The site on this YvlB N-terminal domain-containing protein poses a problem of fit on a greasy surface. Methionines and branched aliphatic side chains spread across its helices and strands, with charged residues around them, so a binder must cover nonpolar ground while accommodating a polar rim. All structures and effects described here are predictions, and none rests on measured binding.

Target sequence: MREDIRKIIESVKQGNLDVDEASQLIEALKTEPKSNNTADYLKKSLRIDIESATREDVHVKIPIKMVKTMLKLGSNLMDKIPASVHYSSEIDMNVVIHAIDNEIEGTIIEVDSNKGDVIVISIK

The starting design is a three-helix minibinder of 77 residues: DDGEALFLLFILMYIFFERLQRRDIDGSRELERAFERLERAVDAADDDDEDAEEEVVDLAAEFFSKVMRYLRRRRRQ

Predicted structure:
């Protein structure tokens, strides 16, 4: 069994990932190969591309090392900042988090928002 | 979960910071310096180096606080 699929199944068994989230992540695996080199994966970036007919486009790259470091140290950071900012999102960020945990690259999420925006999240 | 909530907050702050750099160069200068310090600290941090990890946490909190302060000022105007 592919190691990346096994990690997803274990996450579901542990209650950390629901069936719909797991399905999205497995679908992403069908379209992109997994990186076999962890050091090379840390050099990649999480990319967020939002194209909007009515607002400015967004094109953001965040180094994977930065993302993983923030995830690792997140509880320590929460002790030092005020109450979290409330944000409502059409994107299930758990899919992205689990893709990073399984070192998946390529297009992770592609969604059309109900406001006519196209949102693409990828790791390249 | 606290880790997931913080990850979402970090992503939102990073998107906001990128947009701010495009629109308000003076307002973004302090945020750019704070982000660059954070970026260097993350690049330098080895696994299990508690001093390096503590510095990353301190600089991340500073960056988030500066972003939040900027947002509060804009909402009052």
């Amino acid at each position: 069994m592919r190691e990346d699929i096994r990690k997803i199944i274990e996450s579901v068994k542990q209650g950390n990932l629901d069936v719909d989230e797991a399905s999205q992540l497995i679908e992403a695996l069908k379209t992109e190969p997994k990186s076999n080199n962890t050091a090379d994966y840390l050099k990649k970036s999480l990319r967020i591309d939002i194209e909007s007919a009515t607002r400015e486009d967004v094109h953001v790259k965040i180094p994977i090392k930065m993302v993983k470091t923030m995830l690792k140290l997140g509880s320590n950071l929460m002790d030092k900042i005020p109450a979290s900012v409330h944000y409502s999102s059409e994107i299930d960020m758990n899919v992205v988090i689990h893709a990073i945990d399984n070192e998946i690259e390529g297009t992770i999420i592609e969604v059309d928002s109900n406001k006519g925006d196209v949102i693409v999240i990828s790791i390249k | 979960d606290d880790g997931e909530a913080l990850f979402l907050l970090f992503i939102l702050m990073y998107i906001f910071f990128e947009r701010l750099q495009r629109r308000d160069i003076d307002g973004s200068r302090e945020l750019e310096r704070a982000f660059e310090r954070l970026e260097r600290a993350v690049d330098a941090a080895d696994d299990d180096d508690e001093d390096a990890e503590e510095e990353v946490v301190d600089l991340a909190a500073e960056f988030f606080s500066k972003v939040m302060r900027y947002l509060r000022r804009r909402r009052r105007q």

Each step alters the parent, meaning the best design so far, and is compared with it. Target residues are always marked as such; all others are the binder's.

## Step 1: Glu18 and Glu53

Glu18→Asp with Glu53→Phe is predicted to be harmful. In the parent, Glu18 on helix 1 rests against target Val60, while Glu53 on helix 3 forms a salt bridge with target Lys72 and touches target Leu73. Phenylalanine cannot keep that bridge, but the variant has no reliable placement from which to read new contacts.

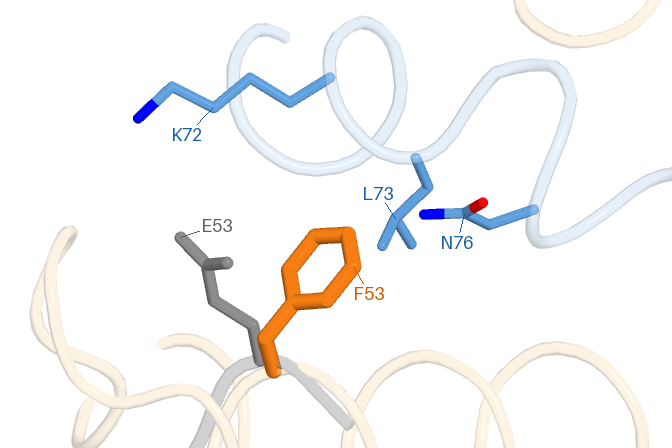
Glu53→Phe beside target Lys72, Leu73 and Asn76, with the old side chain gray, the new one orange and target residues blue. Dashes in these pictures mark polar contacts in a single prediction; a bond that most other predictions lack is treated as absent in the text.

## Step 2: Glu4 and Glu53

The pair Glu4→Tyr and Glu53→Ile is inferior by the score. Glu4 only grazes target Asn94 and Ile97, so the charge at position 53 is the more obvious loss. That remains an inference, since the new complex is too uncertain to interpret.

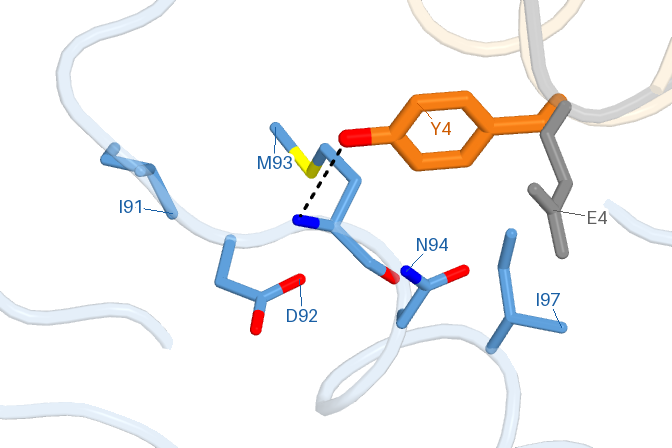
Glu4→Tyr near target Asp92, Met93, Asn94 and Ile97.

## Step 3: Arg23 and Glu53

Arg23→Lys and Glu53→Lys are also predicted to be harmful, leaving the starting design as parent. Arg23 pairs with target Glu56, and lysine keeps its charge, whereas Lys53 could repel target Lys72. No dependable binding geometry emerges. Replacing Glu53 is common to these three setbacks, though never tested alone.

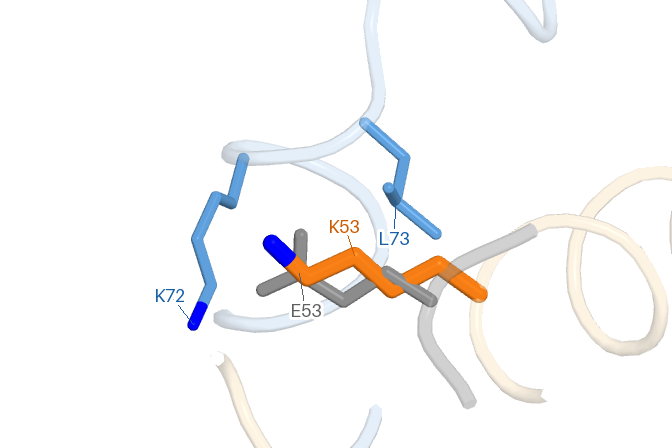
Glu53→Lys with target Lys72 and Leu73.

## Step 4: Leu8 and Ala45

Leu8→Ala with Ala45→Leu is superior by the score, and both are carried forward. Leu8 lies against target Met93, whereas the smaller Ala8 meets target Tyr87. In a binder loop, Leu45 keeps a faint contact with target Lys65 and adds one with target Thr69. Less bulk may let helix 1 settle better, but either substitution could be responsible.

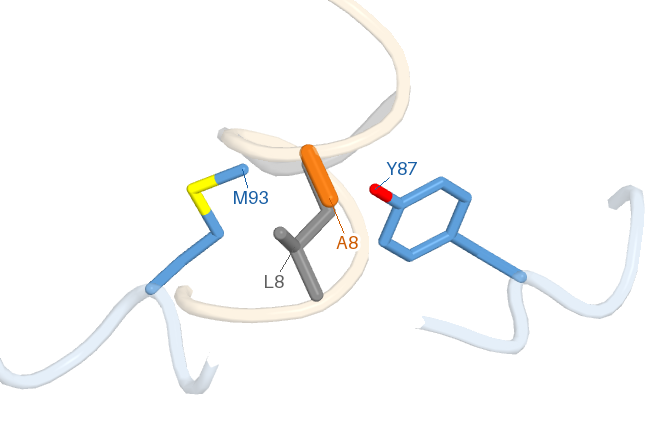
Leu8→Ala with target Tyr87 and Met93.

## Step 5: Tyr14, Glu39 and Asp43

Together, Tyr14→Trp, Glu39→Ala and Asp43→Ser are predicted to be harmful. Trp14 keeps target Val60 but loses target Ile62, and Ala39 scarcely reaches target Met66, which Glu39 covered. Ser43 preserves the backbone hydrogen bond to target Lys65. Phe7, Ile15 and Glu18 also shed contacts, suggesting a looser fit along helix 1.

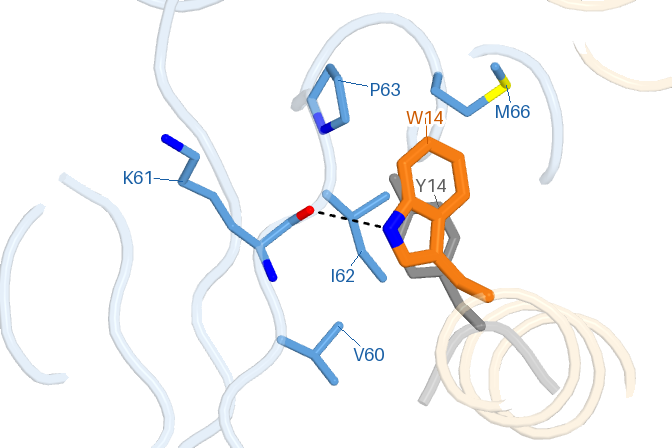
Tyr14→Trp near target Val60, Lys61 and Ile62.

## Step 6: Leu9 and Asp47

Leu9→Met plus Asp47→Thr is predicted to be harmless, but brings no gain and is not kept. Met9 retains target Val85 and extends to target Ile81, while Thr47 gives up a salt bridge to target Lys72. The added packing and lost charge pair may offset each other.

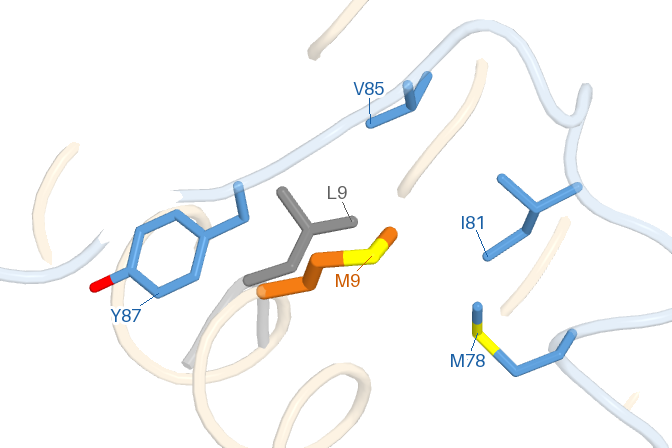
Leu9→Met among target Met78, Ile81, Val85 and Tyr87.

## Step 7: Glu39 and Asp43

With Glu39→Arg and Asp43→Tyr, the design is about level by the score, and the parent stays. Arg39 largely withdraws from target Met66. Tyr43 lies against that methionine and target Lys65, but the backbone hydrogen bonds from positions 42 and 43 to the lysine disappear, apparently an even trade.

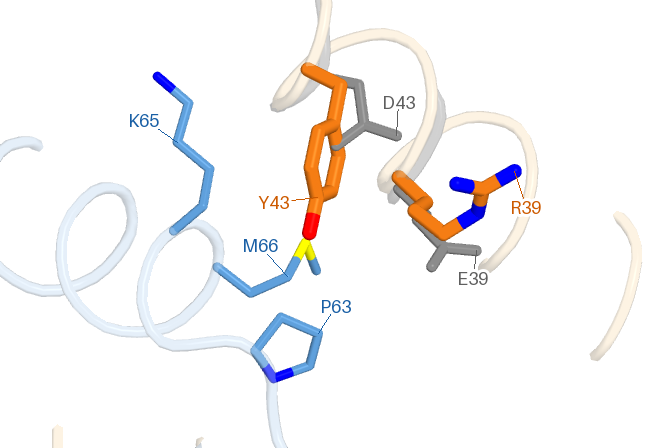
Asp43→Tyr and Glu39→Arg beside target Pro63, Lys65 and Met66.

## Step 8: Ile11, Leu12 and Phe64

Ile11→Glu, Leu12→Phe and Phe64→Met are predicted to be neutral and are not adopted. Position 11 leaves target Ile48 for target Val85 and Tyr87, hydrogen bonding to the tyrosine's backbone, while position 12 loses hold of that tyrosine. Met64 still meets target Leu77 and Ile81. The binder shifts, which may explain how it tolerates a charge at a formerly nonpolar contact.

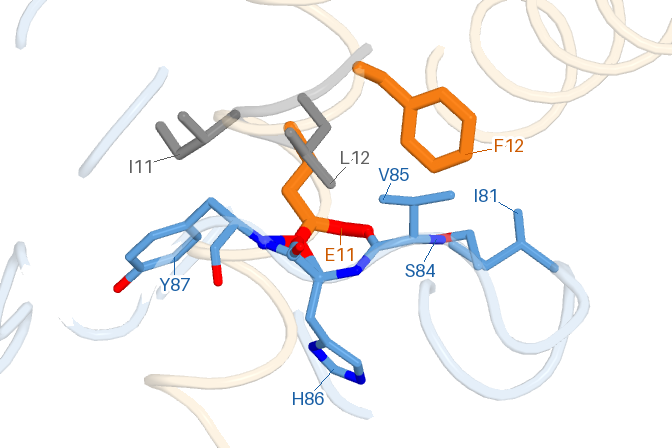
Ile11→Glu and Leu12→Phe near target Val85 and Tyr87, with the old binder overlaid on the new pose.

## Step 9: Leu38 and Val42

Leu38→Phe with Val42→Gln is far inferior by the score. On the parent's helix 2, Leu38 touches target Met70, and Val42 nestles among target Lys65, Met66 and Thr69, with a backbone hydrogen bond to the lysine. The variant cannot be placed with confidence. Plausibly this patch has little room for a ring or a longer polar side chain.

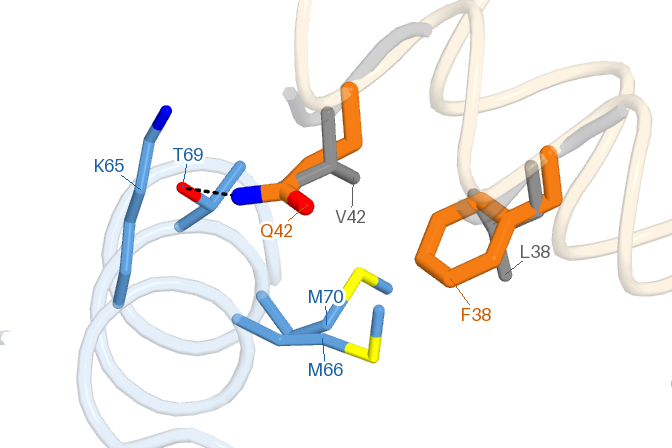
Val42→Gln and Leu38→Phe with target Lys65, Met66, Thr69 and Met70.

## Step 10: Val56 and Ser65

The prediction for Val56→Thr and Ser65→Phe is that they are harmless, and the parent is unchanged. Threonine resembles valine in shape and keeps the contact with target Leu73. Position 65 has no lasting contact in either form.

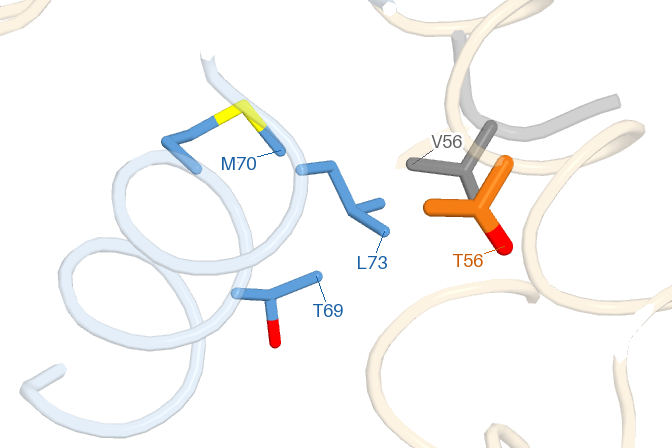
Val56→Thr near target Thr69, Met70 and Leu73.

## Step 11: Glu18 and Glu54

Glu18→Asp with Glu54→Gly roughly ties by the score and is set aside. The shorter Asp18 still reaches target Val60, while Gly54 forfeits an apparently dispensable salt bridge to target Lys80. Tolerance of Asp18 points further toward Glu53 as the cause in step 1, although the parent differs.

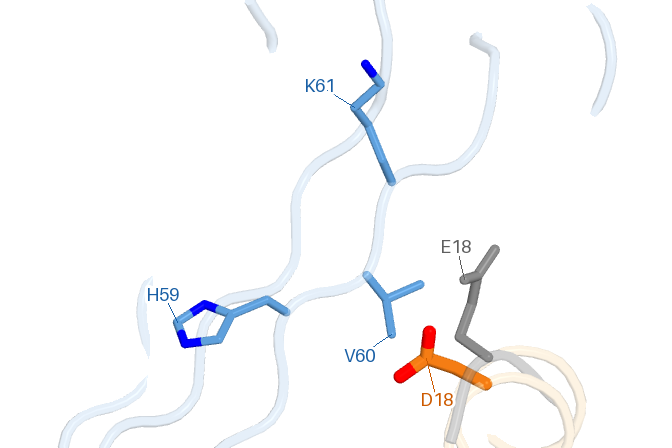
Glu18→Asp beside target His59, Val60 and Lys61.

## Step 12: Tyr14 and Ile15

Combining Tyr14→Arg and Ile15→Val is predicted to be harmless, without displacing the parent. Arg14 only brushes target Val60 and Ile62, where tyrosine sat firmly. Val15 loses target Ile48 and loosens against target Val58 and Val60. The binder moves, and Glu18 picks up target Val58, perhaps in compensation.

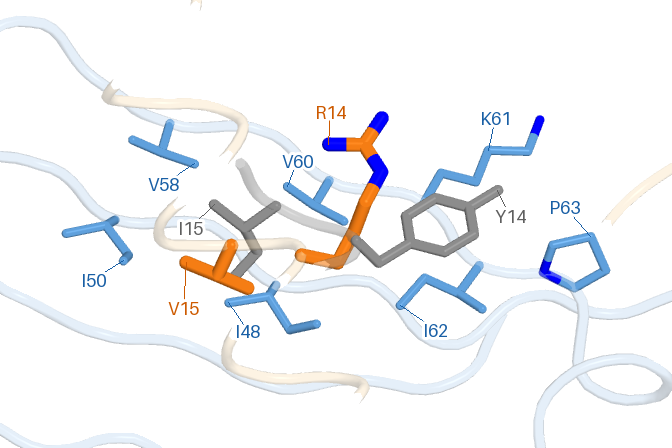
Tyr14→Arg and Ile15→Val with target Ile48, Val58, Val60 and Ile62.

## Step 13: Leu6 and Arg22

Leu6→Phe and Arg22→Leu make little difference by the score, and neither is retained. Phe6 adds target Met70 to leucine's contacts with target Gly74, Leu77 and Met78, but Phe64 loses target Leu77, so packing seems merely redistributed. Leu22 drops a marginal contact with target Asp57.

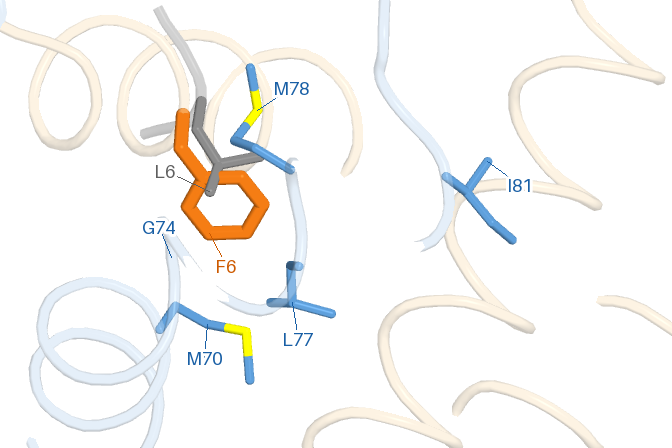
Leu6→Phe among target Met70, Gly74, Leu77 and Met78.

## Step 14: Tyr14 and Phe35

Tyr14→Arg, now paired with Phe35→Tyr, is predicted to be helpful and gives the new parent. Arg14 holds target Val60 and Ile62 as tyrosine did, presumably through its aliphatic stem, while Tyr35 eases away from target Met66. Ile11 gains target Met93 and Glu18 gains target Val58, although Ile15 loses target Ile48 and Arg19 nears the like-charged target Arg55. The contrast with step 12 could reflect either keeping Ile15 or adding Tyr35.

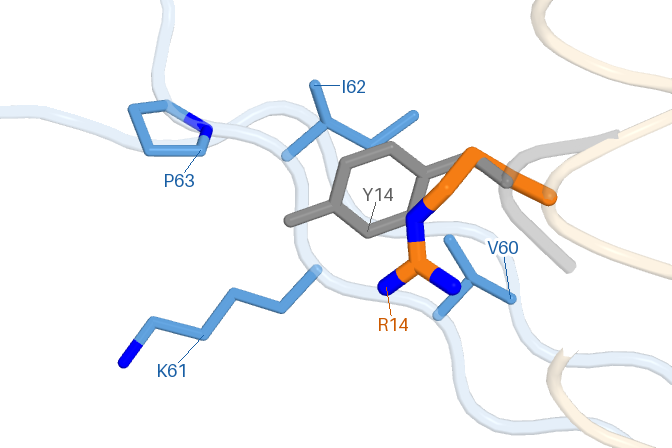
Tyr14→Arg beside target Val60, Lys61, Ile62 and Pro63.

## Step 15: Phe16 and Phe64

Phe16→Glu with Phe64→Tyr is about equal by the score, so the parent stands. Previously unengaged, position 16 now forms a salt bridge with target Arg55, and Arg23 pairs with target Glu56. Tyr64 keeps target Leu77 and Ile81, while Phe7 loses target Leu46. The new charge pairs may barely repay the cost of shedding water.

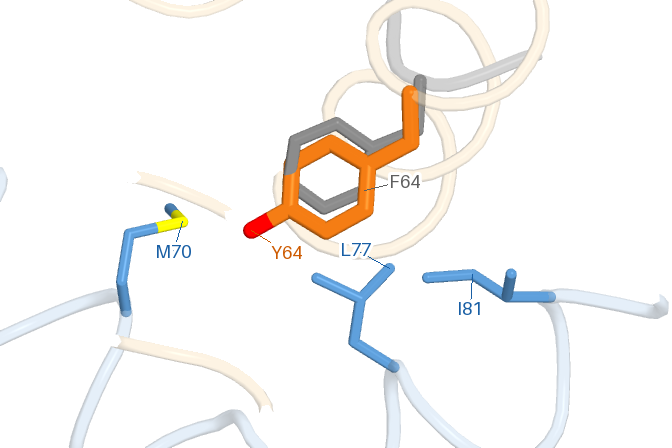
Phe64→Tyr with target Met70, Leu77 and Ile81.

## Step 16: Ala8, Leu9 and Arg19

The trio Ala8→Ile, Leu9→Trp and Arg19→Phe is inferior by the score. Ile8 firms up a light contact with target Met93, and Trp9 stays on target Val85. Phe19 escapes the charge of target Arg55, but surrenders packing on target Arg55 and Val58 and a hydrogen bond to the backbone of target Glu56. Those losses, or crowding at positions 8 and 9, could explain the decline.

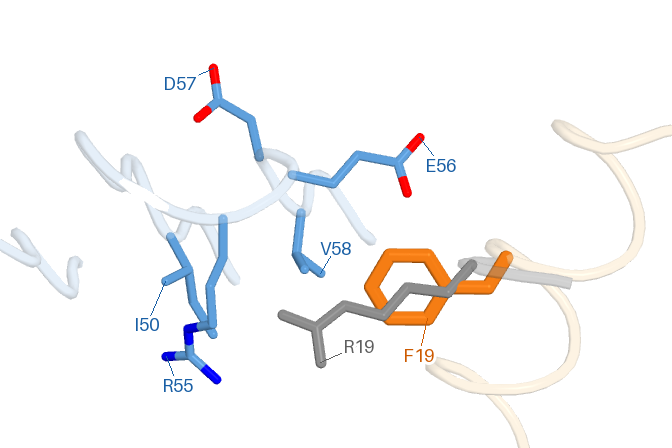
Arg19→Phe near target Arg55, Glu56 and Val58.

## Step 17: Asp2, Glu4 and Leu12

Asp2→Phe, Glu4→Ile and Leu12→Ile are predicted to be harmful. Phe2 spreads from target Ser75 onto target Gly74 and Met78, and Ile4 keeps target Ile97 while removing a like charge near target Asp92. However, Ile12 loses target Tyr87, Arg19 loses its hydrogen bond, and Glu18 and Met68 shed packing. These losses seem to outweigh the gains at the helix tip.

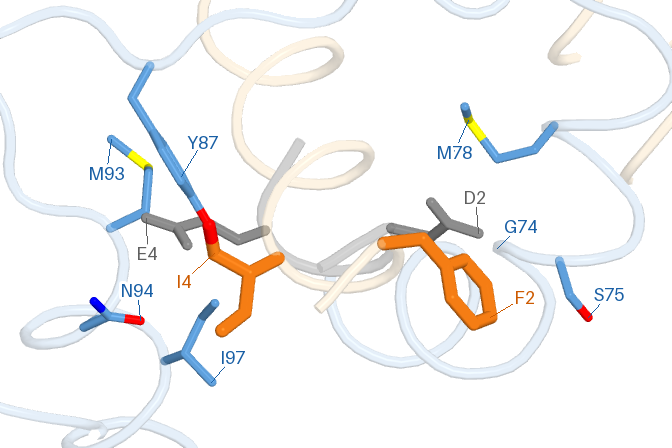
Glu4→Ile and Asp2→Phe with target Gly74, Ser75, Met78 and Ile97.

## Step 18: Phe7, Leu12 and Leu59

Phe7→Leu, Leu12→Arg and Leu59→Ala yield a design far superior by the score, which becomes the parent. Leu7 keeps target Val67, Leu71 and Met93 but releases target Leu46, Val96 and Ile97. Arg12 takes over the contact with target Tyr87, and position 59 has no stable target contact before or after. Leucine may fit more easily, and arginine can interact favorably with an aromatic ring, but the contacts do not explain so large a gain or single out its source.

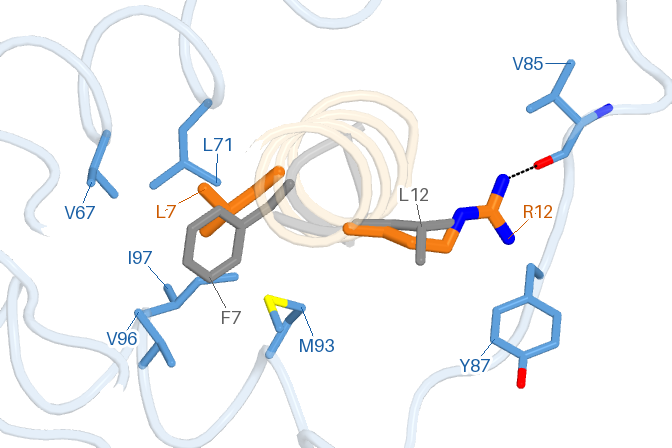
Phe7→Leu and Leu12→Arg with target Val67, Leu71, Tyr87 and Met93.

## Step 19: Leu9, Glu18 and Tyr35

Leu9→His, Glu18→Arg and Tyr35→Phe are predicted to be harmful and are discarded. Arg18 keeps target Val58 and Val60 and adds a hydrogen bond to the backbone of target His59, while Phe35 closes back onto target Met66. The polar His9, however, only skims the surface where leucine engaged target Ile81 and Val85. It is a plausible culprit, although Ile15 also loses target Val58.

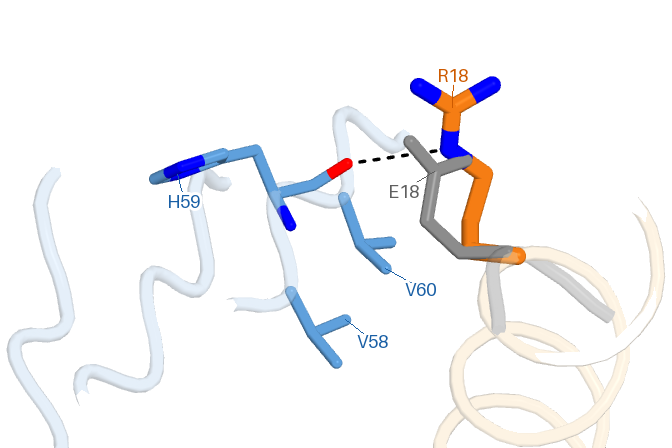
Glu18→Arg beside target Val58, His59 and Val60.

## What the target wants

The best design comes from step 18. It is far superior to the start by the score, has a confidently predicted interface, and carries Phe7→Leu, Leu8→Ala, Leu12→Arg, Tyr14→Arg, Phe35→Tyr, Ala45→Leu and Leu59→Ala.

Final sequence: DDGEALLALFIRMRIFFERLQRRDIDGSRELERAYERLERAVDALDDDDEDAEEEVVDAAAEFFSKVMRYLRRRRRQ

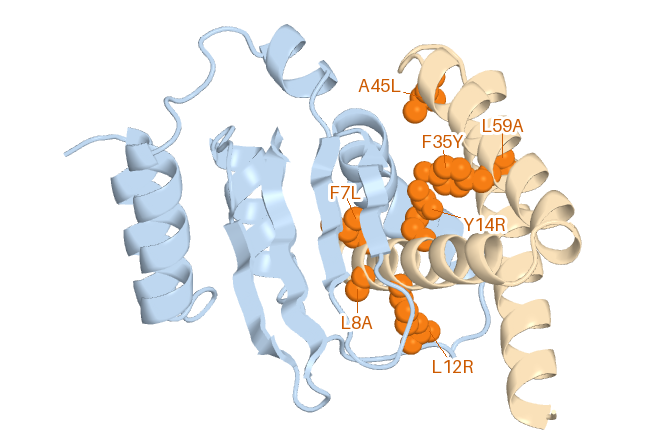
The final complex, with the target pale blue, the binder pale orange and side chains that differ from the start as orange spheres.

The predictions favor a mostly aliphatic face on helix 1. Leu6 and Leu7 cover the target's helices, Leu9 meets target Ile81 and Val85, Phe10 spans target Ile62, Met66 and Met70, and Ile11 and Ile15 cover the strands. Alongside them sit a small residue at position 8 and arginines at 12, 14 and 19, against target Tyr87, Val60 and Val58 respectively. Because substitutions came in groups, each individual preference is an inference.

On the other helices, the predictions favor keeping Leu38 and the compact Val42 near target Met66, and a sizable, largely nonpolar residue at 64 against target Ile81. Glutamate at 53 also appears preferred, although in the final model it touches target Leu73 without its original salt bridge.

The clearest thing to avoid is enlarging positions 38 and 42 together. Histidine at 9, tryptophan at 14 and phenylalanine at 19 also belong to disfavored combinations. Extra hydrophobic bulk and new rim salt bridges bring no dependable predicted gain, so fit appears to matter more here than added contact.